The target is a mycobacterial protein containing a CMP/dCMP-type deaminase domain, and the binder is a minibinder of 70 residues.

Target sequence: MSPSAPAMLDVAFEEARFGLDEGGIPIGAALFTADGGLLGRGRNRRVQQGDPSLHAEVDAFRAAGRQRDYRSTVMVTTLSPCWYCSGLVRQFKIGALVVGESRTFSGGHEWLAQHGVTVTVVDDPRCTQMMSAFIVEHPELWHEDIGRAP

Starting binder sequence: NLSYEEKKKIVLKYLEILFKEGWKVKFFRNEKGYFFAAFSKDKKNVEGGFSDENLVTAAYEAVIEVFKKR

The two are predicted to dock like this:
Amino acid sequence: MSPSAPAMLDVAFEEARFGLDEGGIPIGAALFTADGGLLGRGRNRRVQQGDPSLHAEVDAFRAAGRQRDYRSTVMVTTLSPCWYCSGLVRQFKIGALVVGESRTFSGGHEWLAQHGVTVTVVDDPRCTQMMSAFIVEHPELWHEDIGRAP
Amino acid sequence: NLSYEEKKKIVLKYLEILFKEGWKVKFFRNEKGYFFAAFSKDKKNVEGGFSDENLVTAAYEAVIEVFKKR
């Protein structure tokens, strides 16, 4: 029995909270095997490491280490993945995507669904509320991360 | 589920209490909807809310979380 989408999202949410406590953008992610084995977990580290490319999905993907096949893996993230993280999912044929929320930002999850990725949007208010508070408090930092003018 | 009018009454009541305690609020709207946050005076406690429908619902989400933690 595979773990439920909410259970996998708890891991990503914990990473998002760690990121917030560090002063970073509170987005977390994790990569699982189809049977629920955790391969890697991570969080947005643009602030913590000064690396604007280090989004949560990339961080989790790197933490998982080299895999020979991603087709039966699940990427879970607290926020709809941006365009290049959506590209990572598609490039490596990650089979499923779990999204905590797509209300404060909507990136490429619908595009992924159109291209064979099994997408589940949990719409977890914890993710939405935490992200909303961050965007209100630090709009300039959020706009930098999504390429918008301040 | 509370109605819009019930949420509005709660938001007004709770915000008055929070303002007397020194809390501040910020909010804005963009193409996704209404974003709301309540901040304690020292900013050690922050609660957010969001609604694609109206400001009252976004505010309600934030203020109820502040009071749940008391």
């Amino acid at each position: 029995m595979s773990p439920s989408a909410p259970a996998m999202l708890d891991v990503a949410f914990e990473e998002a909270r760690f990121g917030l406590d560090e002063g970073g953008i509170p987005i977390g992610a994790a990569l699982f095997t189809a049977d629920g084995g955790l391969l890697g977990r991570g969080r947005n580290r643009r602030v913590q490491q000064g690396d604007p490319s280090l989004h949560a999905e990339v961080d989790a993907f790197r933490a998982a280490g080299r895999q020979r096949d991603y087709r039966s893996t699940v990427m879970v993230t607290t926020l709809s993945p941006c365009w290049y993280c959506s590209g990572l999912v598609r490039q490596f044929k990650i089979g499923a995507l779990v999204v905590g929320e797509s209300r404060t930002f909507s990136g490429g999850h619908e595009w992924l669904a159109q291209h064979g990725v099994t997408v589940t949007v949990v719409d977890d208010p914890r993710c939405t509320q935490m992200m909303s508070a961050f965007i209100v408090e630090h709009p300039e930092l959020w706009h930098e991360d999504i390429g918008r003018a301040p | 589920n509370l109605s819009y009018e019930e949420k509005k009454k709660i938001v007004l009541k709770y915000l008055e209490i929070l303002f007397k305690e020194g809390w501040k609020v910020k909010f804005f709207r963009n193409e996704k909807g209404y974003f709301f946050a309540a901040f304690s005076k020292d900013k050690k406690n922050v609660e957010g809310g969001f609604s694609d429908e109206n400001l009252v619902t976004a505010a309600y989400e934030a203020v109820i979380e502040v009071f749940k933690k008391r």

The site is a helical surface running from Thr128 to His143, flanked by the loop from Ser102 to Ser106 and by Arg148. The binder meets it mainly with three strands, the loop between the first two, and its second helix. All structures and effects described here are computed predictions, with no binding measurements behind them. Each variant is compared with the template, the best design up to that point.

## Positions 14, 16 and 28

With Y14K, E16K and F28Y, the variant scores far below the starting design, and the model cannot place it reliably. Binder Phe28, on strand 1, originally rests on target Ile135 and Val136, while Tyr14 and Glu16, on helix 1, make no lasting contact. A charge replacing Tyr14 might disturb the binder's own packing, but the three effects cannot be separated.

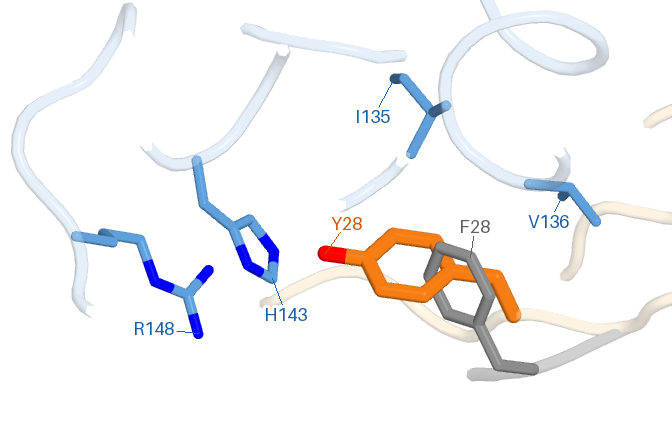
F28Y near target Ile135, Val136, His143 and Arg148, with the old side chain gray, the new one orange and target residues blue. The close-ups each come from a single predicted structure, whose polar contacts are dashed; the description keeps to bonds found in a majority of the models.

## Positions 16, 28 and 47

Combining E16K, F28Y and E47F gives a better predicted binder, and all three enter the template. Tyr28 keeps the contacts with target Ile135 and Val136, reaches Pro139 and His143, and hydrogen-bonds to the histidine. Lys16 stays off the interface, Phe47 only grazes target Ala133, and binder Gly49 loses its backbone hydrogen bond to target Ser132. Tyr28 is the likeliest contributor, though it is not isolated. The comparison also casts suspicion on Y14K in the previous variant.

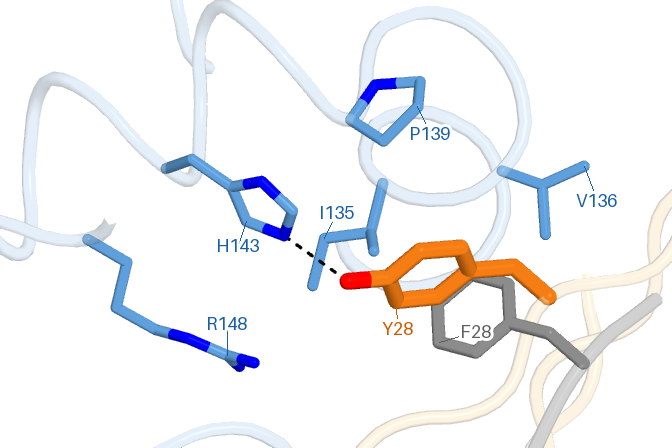
F28Y with target Ile135, Val136, Pro139, His143 and Arg148.

## Positions 26, 48 and 49

The replacements K26D, G48S and G49S rank far worse. On strand 3, Ser48 and Ser49 gain hydrogen bonds to target Ser132 and Gln129 respectively, while Asp26 loses the lysine's bond to the target Val136 backbone. The binder shifts, gaining contacts around target Arg103 but costing Tyr28 its Ile135 and Pro139 packing and its His143 bond. The glycines may be what lets the sheet lie close to the helix.

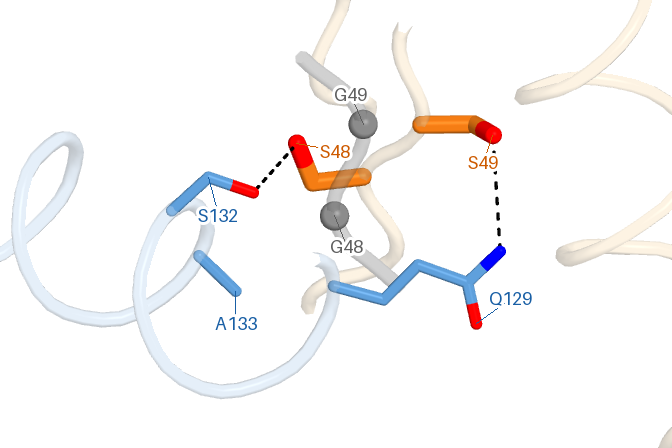
G48S and G49S opposite target Gln129, Ser132 and Ala133.

## Position 32

K32A alone is predicted to be severely damaging, leaving no trustworthy pose. Binder Lys32 sits in the loop after strand 1 and lies against target Thr104, a reach that alanine lacks. So modest a contact hardly explains the size of the effect, and the lysine may also support the loop's conformation.

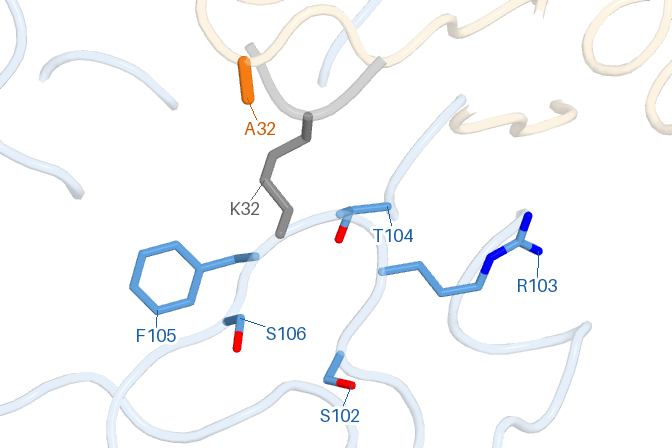
K32A, laid onto the template's pose, beside the target loop from Ser102 to Ser106.

## Positions 31 and 52

After the loop replacements E31A and D52E, predicted binding is essentially unchanged, and the template stays. Ala31 gives up the salt bridge to target Arg148, and Glu52 loses a marginal contact with target Arg103. Binder Lys26 now pairs with target Glu137, Phe36 takes over from Phe35 on target Thr104 and Ser132, and Lys32 leaves Thr104. The Arg148 bridge appears dispensable, at least when the interface rearranges.

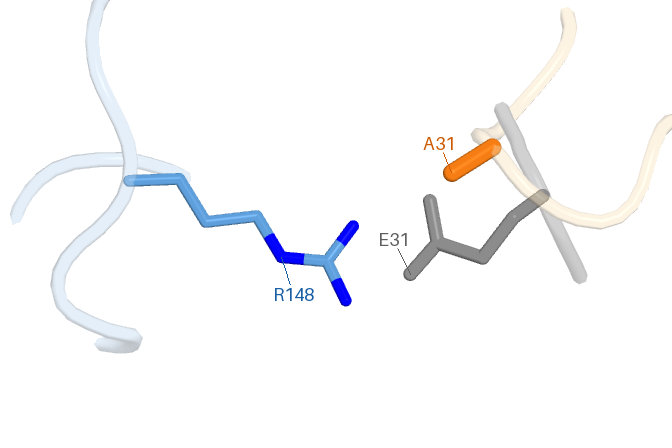
E31A next to target Arg148.

## Positions 61 and 65

A variant carrying E61I and E65R, both on helix 2, scores far below the template. Ile61 skims target Gln129 as the glutamate did, and Arg65 keeps the packing on Gln129 while adding a hydrogen bond. These contacts do not account for the loss. Removing two acids and adding a base near target Arg126 could be electrostatically unfavorable.

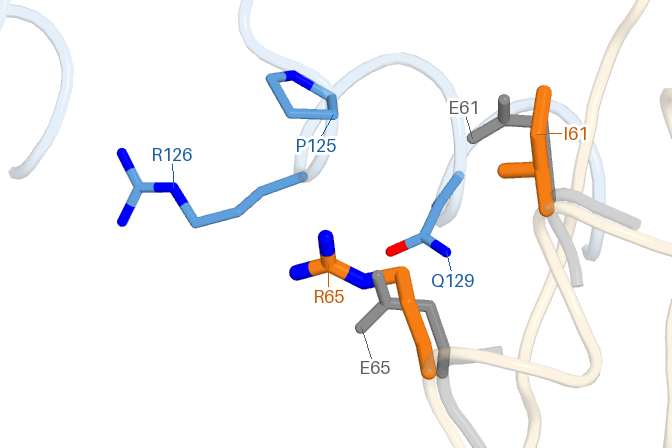
E65R and E61I near target Pro125, Arg126 and Gln129.

## Positions 32 and 50

K32D together with F50Y makes a much poorer predicted binder. Asp32 trades target Thr104 for a salt bridge with Arg148. Tyr50, on strand 3, keeps the ring's packing on target Arg103, Thr104 and Thr128 and bonds to the Arg103 backbone. The pose moves, however, and binder Phe35 loses Thr104, Ser132 and Ile135. Given the K32A result, losing the lysine could suffice, so Tyr50 cannot be judged.

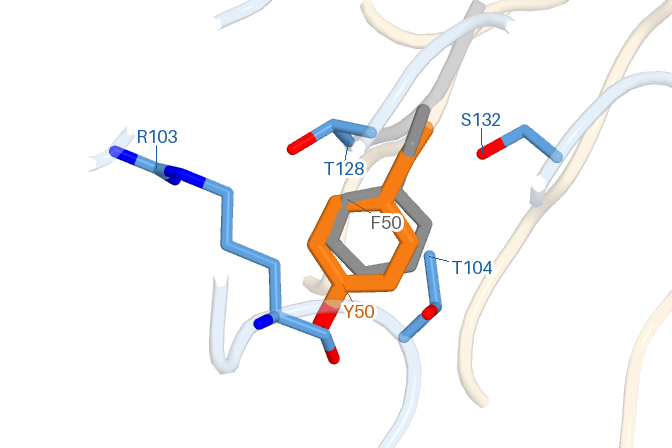
F50Y among target Arg103, Thr104, Thr128 and Ser132.

## Position 27

F27N is predicted to be advantageous and is carried into the template. Both side chains at this strand 1 position only brush target Val136, so the contacts offer no explanation. The benefit may arise within the binder, in how the strand sits.

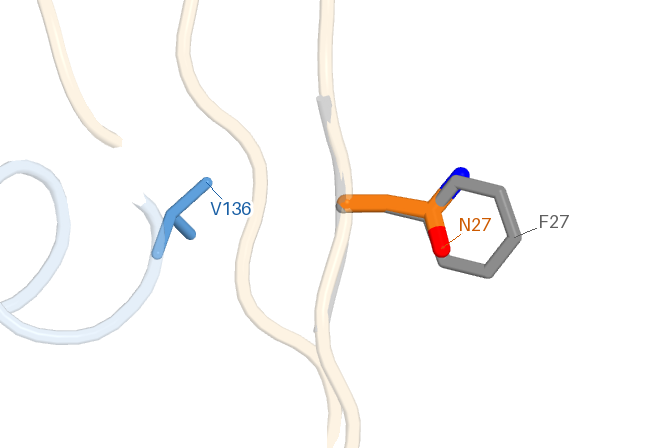
F27N near target Val136.

## Position 50

With F50S, predicted binding is sharply reduced. The phenyl ring spans target Arg103, Thr104 and Thr128, where loop meets helix. Serine abandons that packing and hydrogen-bonds to target Ser132, while binder Glu65 gains a bond to target Gln129. These polar gains evidently cannot substitute for the surface a large ring buries.

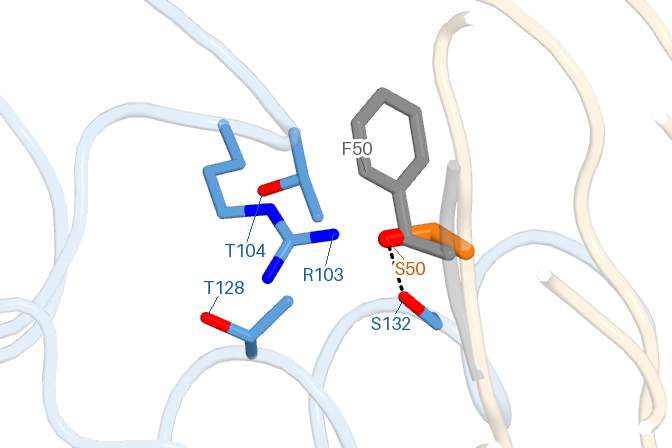
F50S with target Arg103, Thr104, Thr128 and Ser132.

## Position 35

The single replacement F35L ranks worse. On strand 2, leucine still meets target Ser132 and Ile135 but no longer reaches Thr104, and binder Tyr28 loses its packing on target His143. Hydrophobicity alone seems insufficient here, with the broader, flat ring better suited to bridging helix and loop.

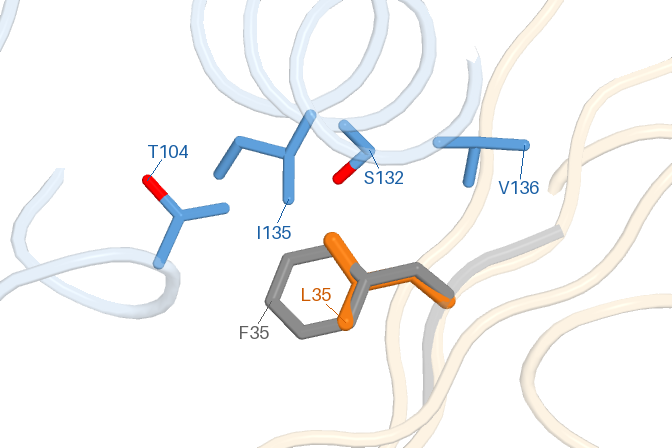
F35L with target Thr104, Ser132, Ile135 and Val136.

## Positions 39 and 47

Predicted binding is improved by F39R with F47E, and this variant becomes the template. On strand 2, Phe39 merely lay against target Glu137, whereas arginine forms a salt bridge with it, a more natural match for a carboxylate. Position 47 returns to its original glutamate and still only grazes target Ala133. The bridge is the plausible cause, although removing a possibly exposed phenylalanine at 47 may also help.

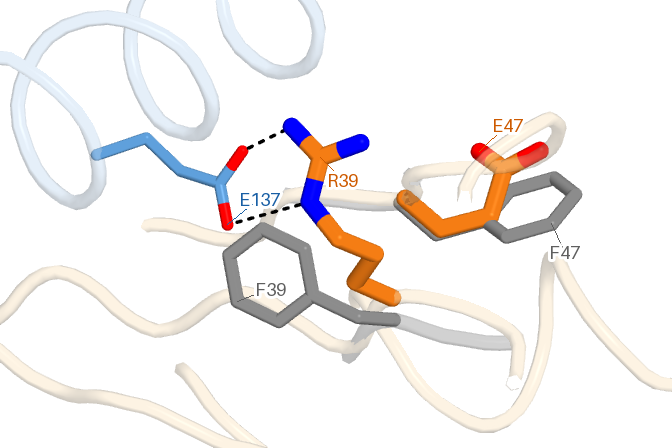
F39R and F47E, with target Glu137.

## Positions 26 and 28

The pair K26D and Y28H is predicted to be tolerated, ranking level with the template, which is retained. Asp26 rests on target Val136 as the lysine does. His28 preserves packing on target Ile135, Val136 and Pro139 but loses His143, so that hydrogen bond looks optional. Since K26D is accepted here, the serines at 48 and 49 become the stronger suspects for the earlier shifted pose.

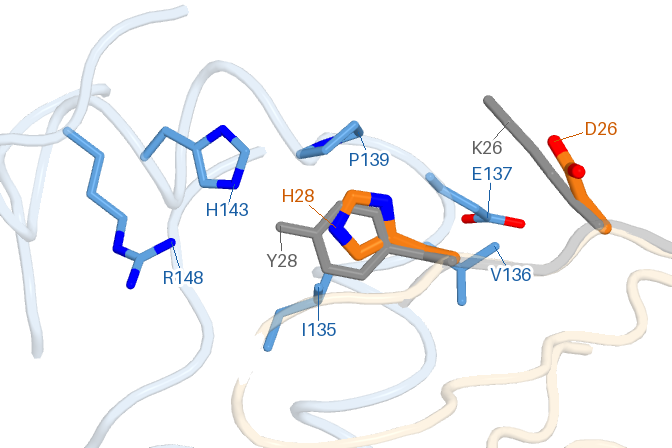
Y28H and K26D with target Ile135, Val136, Glu137, Pro139, His143 and Arg148.

## Position 36

F36Y scores about the same as the template and is not adopted. Either ring at this strand 2 position has only a glancing contact with target Val136, and the added hydroxyl finds no partner on the target.

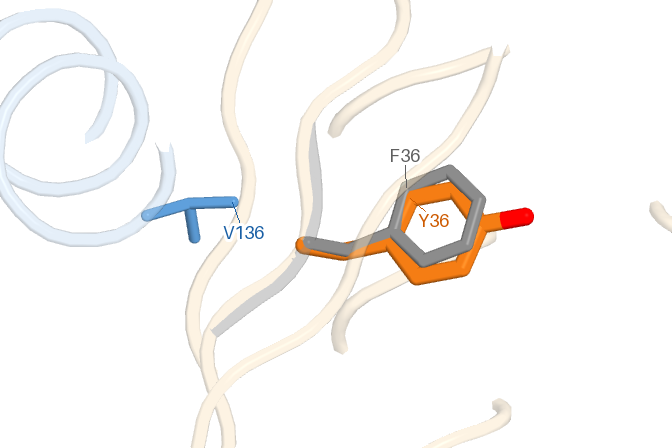
F36Y near target Val136.

## Positions 37, 39 and 50

Introducing A37V, R39H and F50E yields a far poorer predicted binder, with no dependable pose. In the template, Ala37 sits against target Val136, Arg39 pairs with Glu137, and Phe50 covers Arg103 and Thr128. Valine may crowd the helix, histidine is shorter and mostly neutral, and glutamate removes the ring. The F50S result suggests that this last loss could be enough.

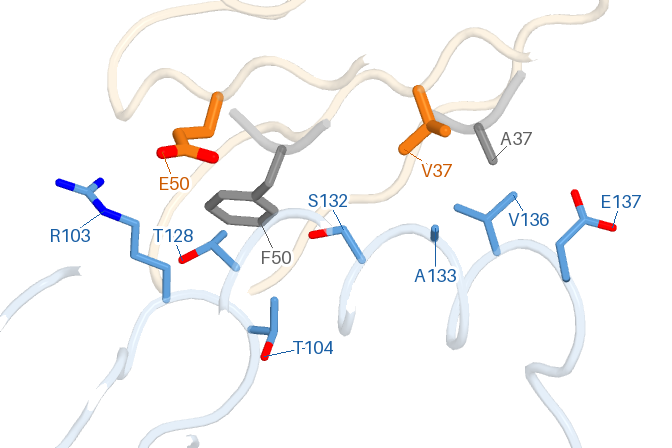
F50E and A37V facing target Arg103, Thr104, Thr128, Ser132, Ala133, Val136 and Glu137.

## Positions 27 and 31

N27A with E31Q scores below the template. Ala27 remains marginal to target Val136, and neutral Gln31 loses the salt bridge to target Arg148, while binder Phe35 gains contact with Val136. The lost bridge may matter, but E31A was tolerated in another setting, so losing Asn27 is also a credible cause.

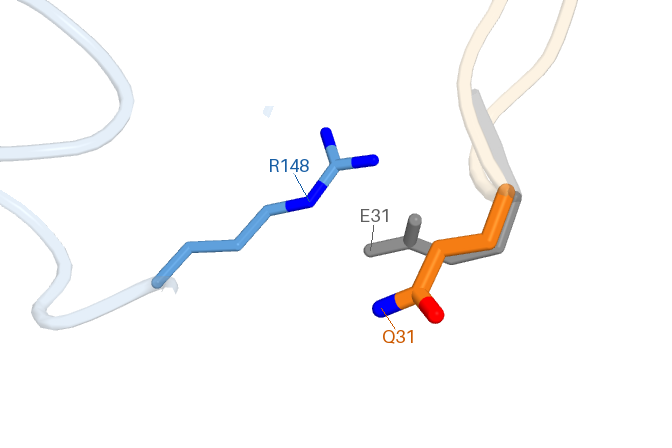
E31Q next to target Arg148.

## Positions 37 and 61

The variant with A37F and E61S ranks far worse, and its placement on the target is uncertain. Ala37 lies directly against target Val136, where a phenyl ring probably has no room, while Glu61 scarcely reaches target Gln129. Crowding would also fit the A37V variant, but neither replacement is tested alone, and Glu61 was likewise absent from another much poorer variant.

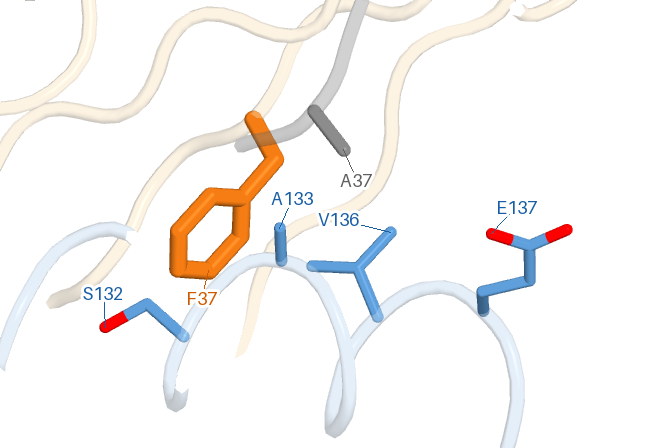
A37F opposite target Ser132, Ala133, Val136 and Glu137.

## Positions 35, 47 and 65

With F35H, E47R and E65N, predicted binding is reduced. His35 keeps the packing on target Thr104, Ser132 and Ile135 and adds a hydrogen bond to Ser132. Arg47 makes no stable contact, and Asn65 exchanges packing on target Gln129 for a hydrogen bond. Burying a more polar ring, or again removing an acid from helix 2, may cost more than the new bonds return.

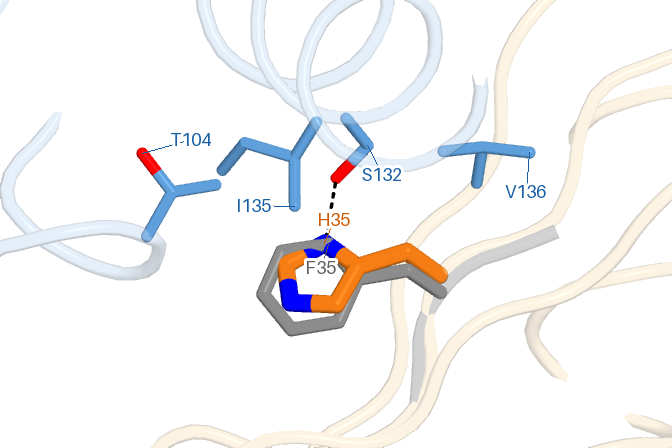
F35H with target Thr104, Ser132, Ile135 and Val136.

## Position 46

V46L leaves predicted binding about unchanged, so the template stands. The longer side chain on strand 3 settles against target Ala133 and Glu137, which valine only skirts. There is room here, but filling it brings no apparent benefit.

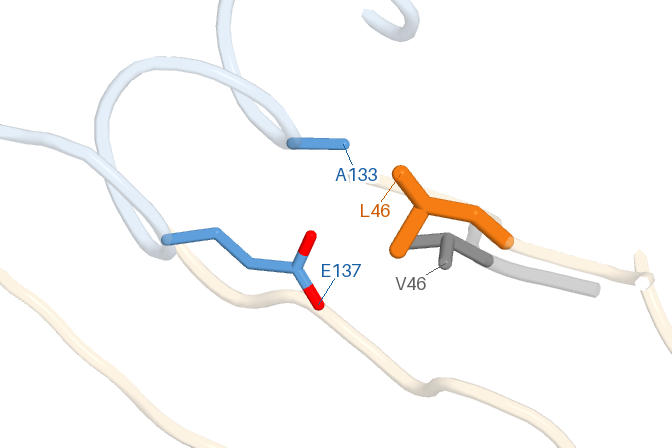
V46L beside target Ala133 and Glu137.

## The resulting design

The best design overall is the template reached with F39R and F47E, which differs from the start by E16K, F27N, F28Y and F39R. It ranks far better than the starting design, and its interface is predicted with confidence.

Final binder sequence: NLSYEEKKKIVLKYLKILFKEGWKVKNYRNEKGYFFAARSKDKKNVEGGFSDENLVTAAYEAVIEVFKKR

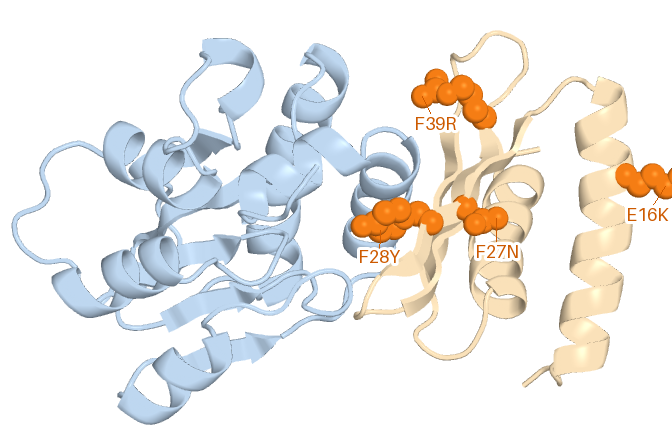
The final complex, with the target pale blue, the binder pale orange and side chains that differ from the start as orange spheres.

## What this target wants

The predictions favor a sheet lying close against the target helix and carrying three rings. Binder Phe50 covers target Arg103 and Thr128, and Phe35 bridges Thr104, Ser132 and Ile135. Tyrosine at 28, or apparently histidine, covers Ile135, Val136 and Pro139. Small residues seem preferred between them, namely Ala37 and the glycines at 48 and 49, although that evidence comes from combined replacements.

Around this core, the predictions favor Arg39 opposite target Glu137, Lys32 beside Thr104, and asparagine over phenylalanine at 27. Tyr14 and the glutamates at 61 and 65 are safest kept, while the bridge from Glu31 to target Arg148 is of uncertain value. Positions 26, 36 and 46 allow some variation.

The changes to avoid are shrinking the rings at 35 and 50, removing Lys32, and adding bulk where the sheet meets the helix. New hydrogen bonds repeatedly appear in poorer predicted binders, so they are a weak reason to give up good packing.